The target is a mannose-6-phosphate isomerase-like protein of the cupin superfamily, from Nonomuraea.

Target sequence: MSLRRSSLCPPGYRIGTQGVSTLPPGAVSHAGRTHVHEGPEIFVIVSGAGVAHIDGTASGFAAGDVLIVEAGEEHHLEAVTEVVTAWMHLEPA

Starting nanobody, numbered sequentially: QVQLQESGGGLVQAGGSLRLSCAASGQGYRIIIMGWFRQAPGKEREFVALIIWSNSTTYYADSVQGRFTISRDNAETTVYLQMNSLKPEDTAVYYCAAIAENPRNRRDVRHYWGQGTQVTVSS

A model of the two together, with the target as the first chain:
Amino acid sequence: MSLRRSSLCPPGYRIGTQGVSTLPPGAVSHAGRTHVHEGPEIFVIVSGAGVAHIDGTASGFAAGDVLIVEAGEEHHLEAVTEVVTAWMHLEPA
Amino acid sequence: QVQLQESGGGLVQAGGSLRLSCAASGQGYRIIIMGWFRQAPGKEREFVALIIWSNSTTYYADSVQGRFTISRDNAETTVYLQMNSLKPEDTAVYYCAAIAENPRNRRDVRHYWGQGTQVTVSS
């Protein structure tokens, strides 16, 4: 018996790096990230709530949301509560 | 600027209920999140509940889950906190909070706080 998996990667991309991050209440994630990505970045919001700033647009998020940042978009997350994310950077394949 | 006006605080017996209201007013800003924080004497301010304005998604602190309900008025920019099964530990000043953006400059996102309303739960 084998487990089948579906890929979330758009055509032409693969997962480059991935991880889990925790932001304390009031923290802003952009404080260490100033680089341009060639591919999308995906954040799965595991817990908490806050504001995502993506290419100058601010949107609220909470646990259960999936945030997609397209290639070349500047972004940061602002935590209202403690926020835990699972994230992945996609790279051209 | 957004101005926040709280109401509905007061004195209540343990096991009772209160409903807090917070009305937002002002021009030139779009609400992203509204919610409630509280601060008891000698303690740090703590998160209670919030609602995401665009889709009405709610999020609660563990300590109030199942007892408190946050809701919004679709016609007015007003948020409510229905507090049931109140405990003496819920005694605090309750602050309404909002995060709002300037639609002319979407990078201009600001945090706003009300002046607070006292909730006292007697045993």
């Amino acid at each position: 018996m084998s487990l089948r998996r579906s890929s979330l990667c758009p055509p032409g991309y693969r997962i480059g790096t991935q991880g889990v991050s925790t932001l304390p209440p009031g923290a802003v994630s952009h404080a260490g990230r100033t680089h341009v990505h060639e591919g999308p970045e995906i954040f799965v919001i595991v817990s908490g709530a806050g504001v995502a700033h993506i290419d100058g647009t601010a949107s609220g998020f909470a646990a259960g949301d999936v945030l997609i940042v397209e290639a070349g978009e500047e972004h940061h997350l602002e935590a209202v509560t403690e926020v835990v994310t699972a994230w992945m950077h996609l790279e051209p394949a | 600027q957004v101005q926040l006006q709280e109401s509905g605080g007061g004195l209540v017996q343990a096991g009772g209920s209160l409903r807090l209201s917070c009305a937002a007013s002002g021009q030139g800003y779009r609400i992203i999140i509204m919610g409630w924080f509280r601060q008891a004497p000698g303690k740090e301010r703590e998160f209670v509940a919030l609602i995401i304005w665009s889709n009405s998604t709610t999020y609660y602190a563990d300590s109030v889950q199942g007892r408190f309900t946050i809701s919004r008025d679709n016609a007015e920019t007003t948020v409510y906190l229905q507090m049931n099964s109140l405990k003496p530990e819920d005694t605090a000043v309750y602050y309404c909070a909002a995060i709002a953006e300037n639609p002319r400059n979407r990078r201009d996102v600001r945090h706003y706080w009300g002046q607070g309303t006292q909730v006292t739960v007697s045993s």

All structures here, and every judgment that a mutation strengthened, weakened or preserved binding, were computed rather than measured.

## Trial 1: Y59H/H111K

The nanobody's Tyr59, in CDR2, lay against target Gly48, Ala49 and Thr81 and hydrogen-bonded to the Gly48 backbone. Its His111, in CDR3, hydrogen-bonded to target Glu78.

Computed binding for Y59H/H111K was essentially unaltered, so the starting design remained the incumbent. His59 lost the hydrogen bond and the Thr81 contact, and binder Ile33 slipped off target Gly50, while Lys111 formed a salt bridge with Glu78. The gain and losses may have cancelled out.

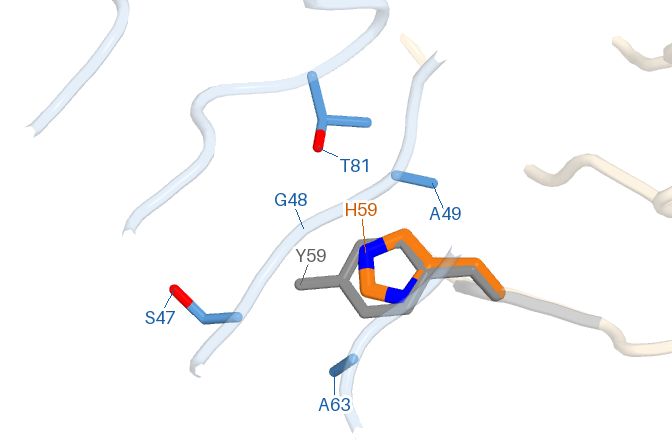
Y59H near target Gly48, Ala49 and Thr81, with the old side chain gray, the new one orange and target residues blue. Throughout, dashed lines are the polar contacts of just the one model drawn; the text follows the consensus of the predictions, so the two can differ.

## Trial 2: L50N/T57V/R106L

In CDR2, Leu50 rested on target Ala49 and Val80, and Thr57 grazed target Ala62. Arg106 in CDR3 only brushed the target's Gly56 and Thr57.

The binding prediction was far weaker than the incumbent's, with no reliable pose. Putting polar asparagine against a nonpolar patch is a plausible cause, though the other mutations could share the blame.

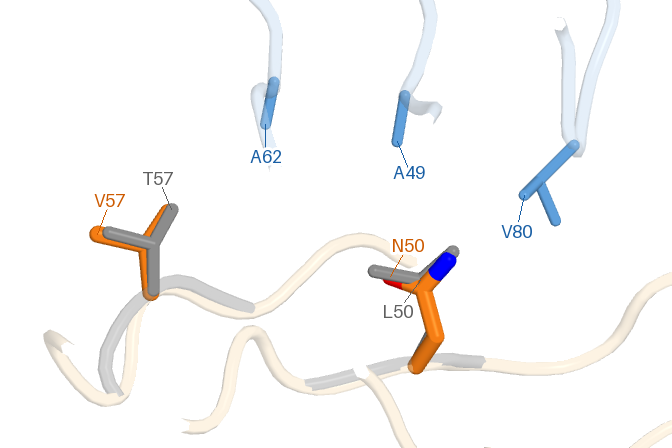
L50N/T57V overlaid on the incumbent's pose, near target Ala49, Ala62 and Val80.

## Trial 3: I52S

Ile52 in CDR2 stretched across target Gly60, Phe61 and Ala62.

With serine there, binding dropped, per the model. Ser52 reached only Gly60, and although binder Thr57 settled onto Ala62, the mutation was discarded. Serine is probably too small and polar to cover this stretch of strand.

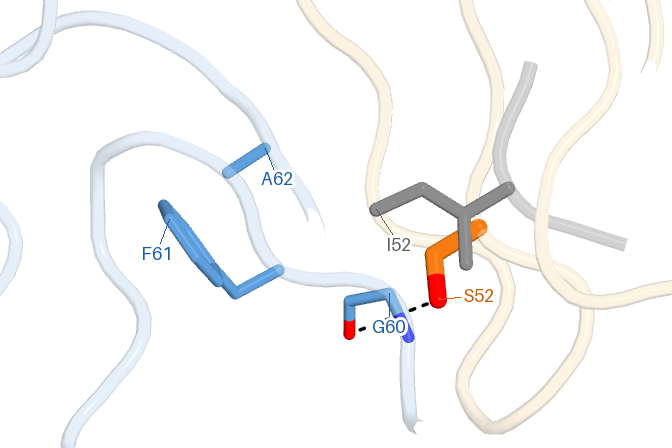
I52S beside target Gly60, Phe61 and Ala62.

## Trial 4: I33D

Ile33 in CDR1 sat on target Gly50 and Gly60.

Computed binding for I33D was much weaker, and the nanobody could not be placed with confidence. Glycines leave a flat patch of backbone that a hydrophobic side chain can cover. Aspartate would likely bury a charge there with nothing to balance it.

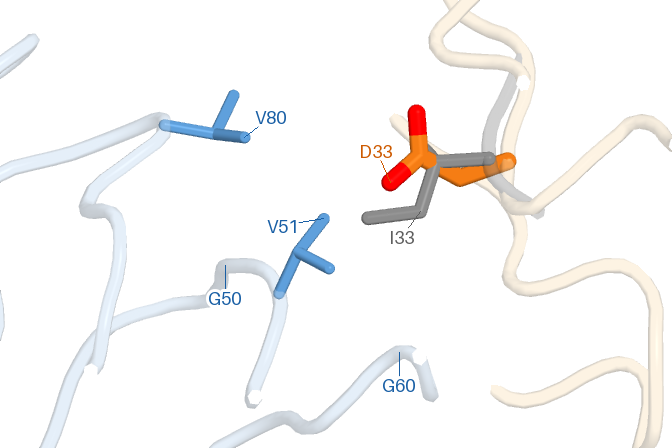
I33D overlaid on the incumbent's pose, near target Gly50, Val51, Gly60 and Val80.

## Trial 5: R107Q

Arg107 in CDR3 touched target Gly56 and formed a salt bridge with target Glu74.

The prediction fell far below the incumbent's, leaving no dependable pose. Glutamine can hydrogen-bond but is shorter and uncharged, which suggests that the charge pairing mattered in this design.

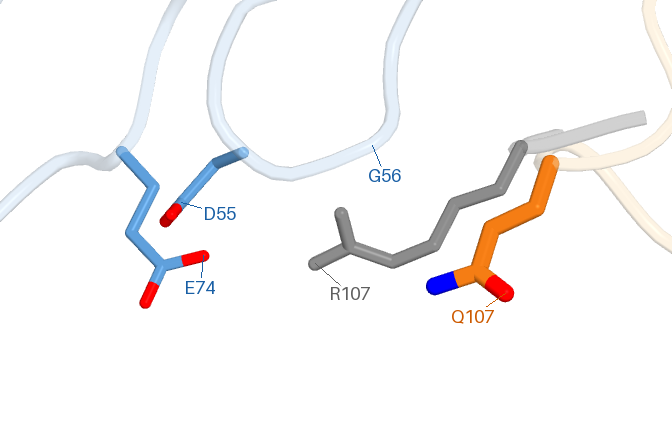
R107Q with target Asp55, Gly56 and Glu74.

## Trial 6: I32L/L50F

Ile32 in CDR1 leaned on target Ala58 and Ser59, while binder Leu50 covered target Ala49 and Val80.

Modelled binding dropped steeply, and no convincing complex emerged. Both replacements are hydrophobic, so shape is the likelier problem: leucine branches differently from isoleucine, and phenylalanine needs more room than leucine. Either could be responsible.

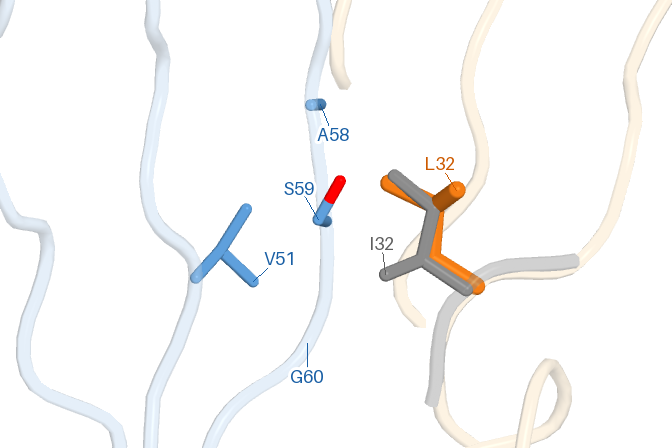
I32L overlaid on the incumbent's pose, near target Val51, Ala58, Ser59 and Gly60.

## Trial 7: T57F

The nanobody's Thr57 made only glancing contact with target Ala62.

Computed binding for T57F was tighter, making this the new incumbent. Phe57 packed against Ala62, its larger ring presumably covering a methyl group that threonine had hardly reached.

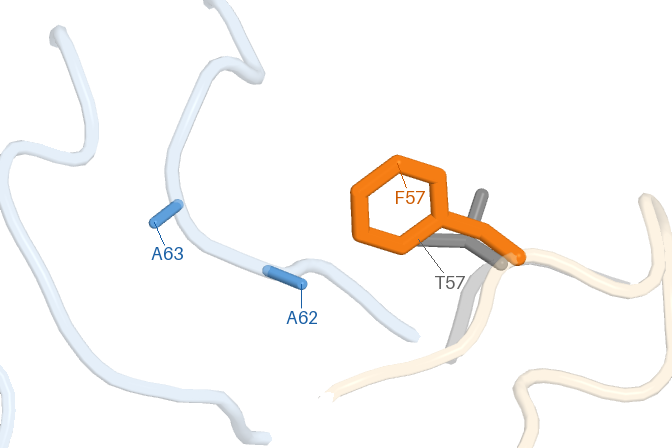
T57F beside target Ala62 and Ala63.

## Trial 8: I32M/F57V

Binder Ile32 lay along target Ala58 and Ser59, and the new Phe57 rested on target Ala62.

Predicted binding weakened greatly relative to the incumbent, with no trustworthy pose. Valine gives up the ring, but the similarly sized threonine had been tolerated there. That casts some suspicion on flexible Met32, although neither mutation was tested alone.

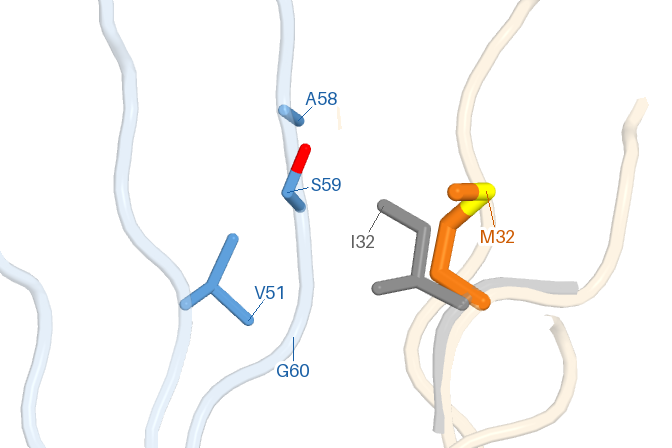
I32M overlaid on the incumbent's pose, near target Val51, Ala58, Ser59 and Gly60.

## Trial 9: Y59G/I99V

Binder Tyr59 covered target Gly48, Ala49 and Thr81 and hydrogen-bonded to the Gly48 backbone. Ile99 in CDR3 met target Val51.

Binding fell sharply in the model, which found no settled pose. Glycine removes the whole tyrosine side chain and valine shortens the reach toward Val51, so together they probably stripped away too much packing.

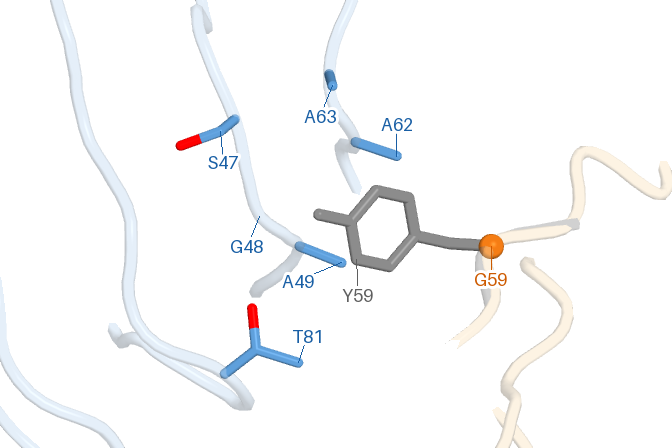
Y59G overlaid on the incumbent's pose, near target Gly48, Ala49 and Thr81.

## Trial 10: I52Y/Y59T

Both positions lie in CDR2, where Ile52 spanned target Gly60 to Ala62 and Tyr59 held target Gly48, Ala49 and Thr81.

Computed binding for the pair was far weaker, and the placement was uncertain. Tyrosine may crowd position 52, while threonine at 59 is probably too short to reach the Gly48 backbone.

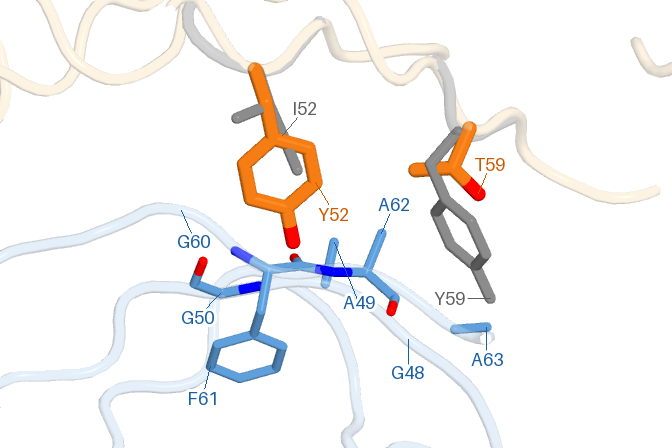
I52Y/Y59T overlaid on the incumbent's pose, near target Gly48, Ala49, Gly60, Phe61 and Ala62.

## Trial 11: E101Q/V109Y

In CDR3, Glu101 scarcely touched target Ala58, and Val109 rested on target His53.

The binding prediction improved, and this design became the incumbent. Gln101 packed on Ala58 and hydrogen-bonded to the backbone of target Gly56 and Ala58. Tyr109 spread across target Val51, His53 and Ala58 and hydrogen-bonded to Glu78. Binder Arg106 also gained a hydrogen bond to the target's Asp55 backbone and closer contact with Gly56.

Both mutations plausibly helped. Unlike glutamate, glutamine can donate hydrogen bonds to backbone carbonyls, and tyrosine combines a broad ring with a polar tip.

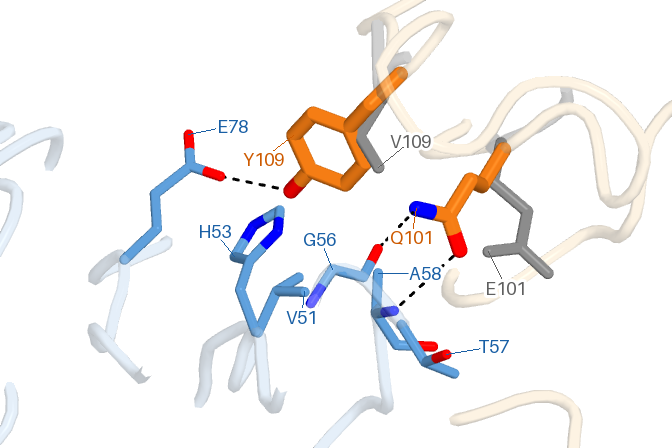
E101Q/V109Y among target Val51, His53, Gly56, Ala58 and Glu78.

## Trial 12: I32L/R106H

Binder Ile32 contacted target Ala58 and Ser59. Arg106 now lay along the target's Gly56 and Thr57, hydrogen-bonding to that threonine and to the Asp55 backbone.

Binding dropped a long way, per the model, and no reliable pose remained. Histidine may lack the reach for those hydrogen bonds, but Leu32, also present in trial 6, is just as much a suspect.

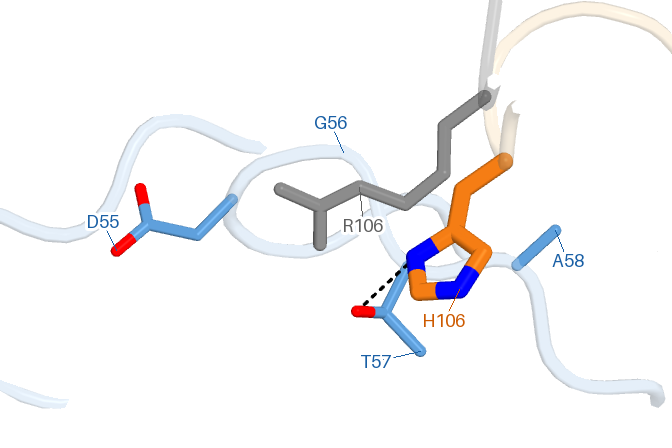
R106H with target Asp55, Gly56, Thr57 and Ala58.

## Trial 13: I32N/L50I/Y59L

Binder Ile32 sat on target Ala58 and Ser59, Leu50 on Ala49 and Val80, and Tyr59 on Gly48, Ala49 and Thr81.

Computed binding was much weaker, without a credible complex. The mutations made position 32 polar, moved the branch at 50 and removed the hydroxyl at 59. Any of these might have spoiled the fit.

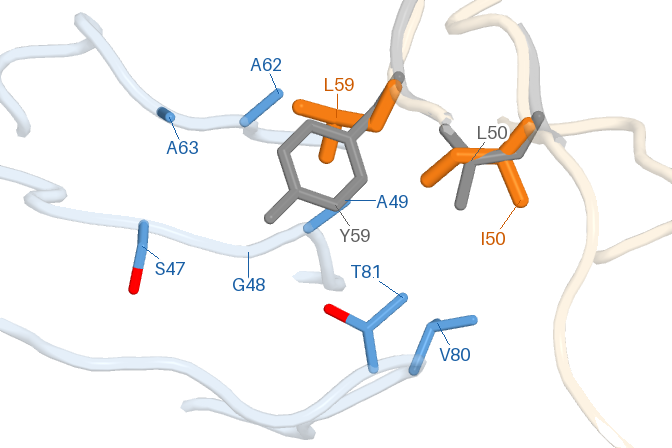
L50I/Y59L overlaid on the incumbent's pose, near target Gly48, Ala49, Val80 and Thr81.

## Trial 14: P103R

Pro103 in CDR3 had no lasting contact with the target.

Predicted binding was about the same, and the incumbent stayed. Arg103 found no consistent partner either, so this position probably faces solvent.

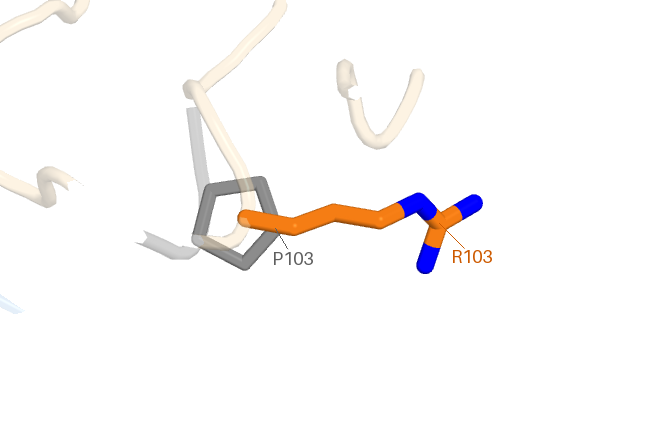
P103R, with no target residue near enough to be drawn.

## Trial 15: F57T/R106K/R110K

By now, binder Phe57 only skimmed target Ala62. Arg106 held the target's Asp55 to Thr57 stretch, while Arg110 in CDR3 had no regular partner on the target.

Binding rose in the model, and this became the incumbent. The restored Thr57 still just grazed Ala62, Lys106 reproduced arginine's packing and hydrogen bonds, and Lys110 made no stable contact. The contacts do not explain the gain, and no single mutation can be credited.

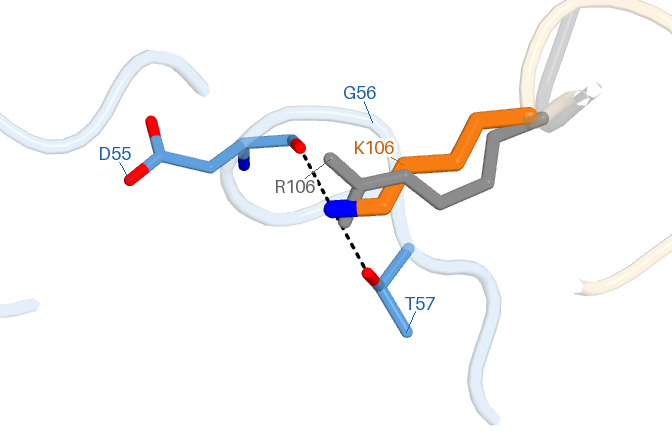
R106K beside target Asp55, Gly56 and Thr57.

## Trial 16: Y109R

Binder Tyr109 covered target Val51, His53 and Ala58 and hydrogen-bonded to Glu78.

Computed binding for Y109R was weaker, so tyrosine stayed. Arg109 packed and hydrogen-bonded with His53 and formed a salt bridge with Glu78, but left Val51 and Ala58. Binder Ile33 regained target Gly50, while Ile52 lost Ala62 and Lys106 lost its Asp55 hydrogen bond and its packing on target Thr57. The ring's coverage was apparently worth more than a charge pair.

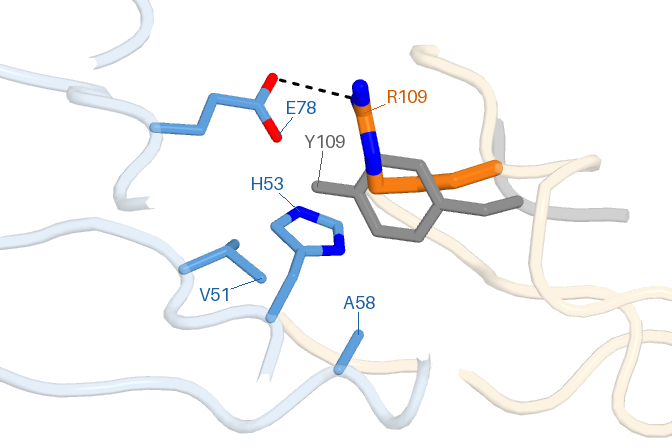
Y109R among target Val51, His53, Ala58 and Glu78.

## Trial 17: I52Y

Binder Ile52 still lay across target Gly60, Phe61 and Ala62.

The prediction was far weaker than the incumbent's, with no secure pose. This time tyrosine came alone, so it is enough to cause the loss, probably through crowding. Since serine also did worse, the site seems to suit a medium-sized hydrophobic residue.

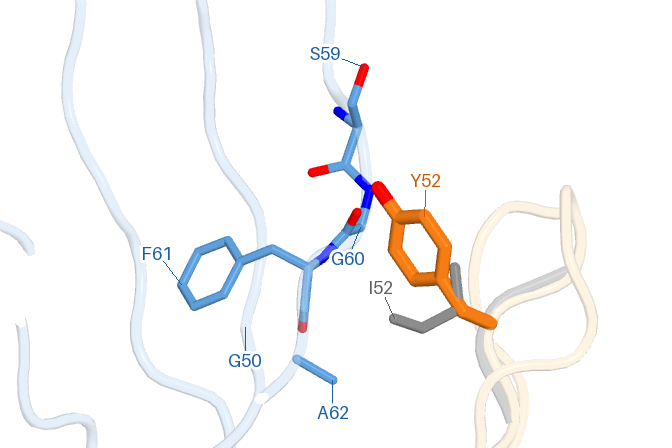
I52Y overlaid on the incumbent's pose, near target Gly60, Phe61 and Ala62.

## What the target wants

The best design came from trial 15 and differed from the start by E101Q/R106K/V109Y/R110K. It was predicted to bind far better than the starting nanobody, with a confidently modelled interface.

Final sequence: QVQLQESGGGLVQAGGSLRLSCAASGQGYRIIIMGWFRQAPGKEREFVALIIWSNSTTYYADSVQGRFTISRDNAETTVYLQMNSLKPEDTAVYYCAAIAQNPRNKRDYKHYWGQGTQVTVSS

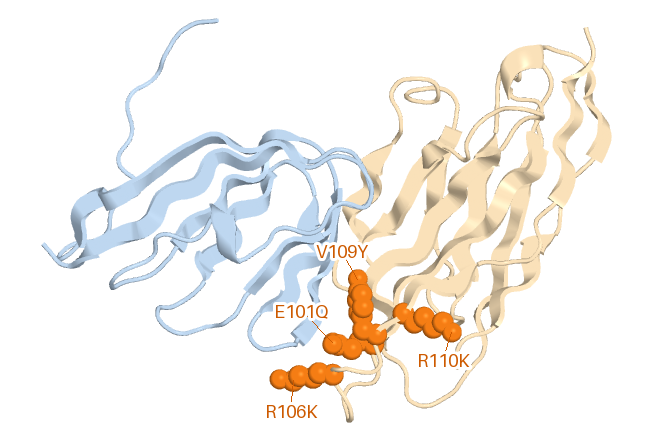
The final complex, with the target pale blue, the nanobody pale orange and side chains that differ from the start as orange spheres.

The predictions favor closely fitted hydrophobic side chains over the target's glycine- and alanine-rich strands. The nanobody supplied Ile32 on Ala58 and Ser59, Ile33 on Gly60, Phe47 on Thr81, Leu50 on Ala49 and Val80, Ile52 on Gly60 to Ala62, and Ile99 on Val51. The evidence was clearest at 33 and 52, since 32, 50 and 99 changed only in combinations and 47 went untested.

They also favor hydrogen bonds to the target's backbone, made by binder Tyr59 to Gly48, Gln101 to Gly56 and Ala58, Lys106 to Asp55, and Arg30 to Ala58. At 109 they prefer tyrosine, which packed broadly and joined binder His111 in bonding to target Glu78. Binder Arg107 seems worth keeping, although its early salt bridge was not among the final contacts. Positions 57 and 103 had more latitude.

The changes to avoid, by these predictions, are a charge at 33, a much smaller or bulkier residue at 52, and trading the ring at 109 for a salt bridge.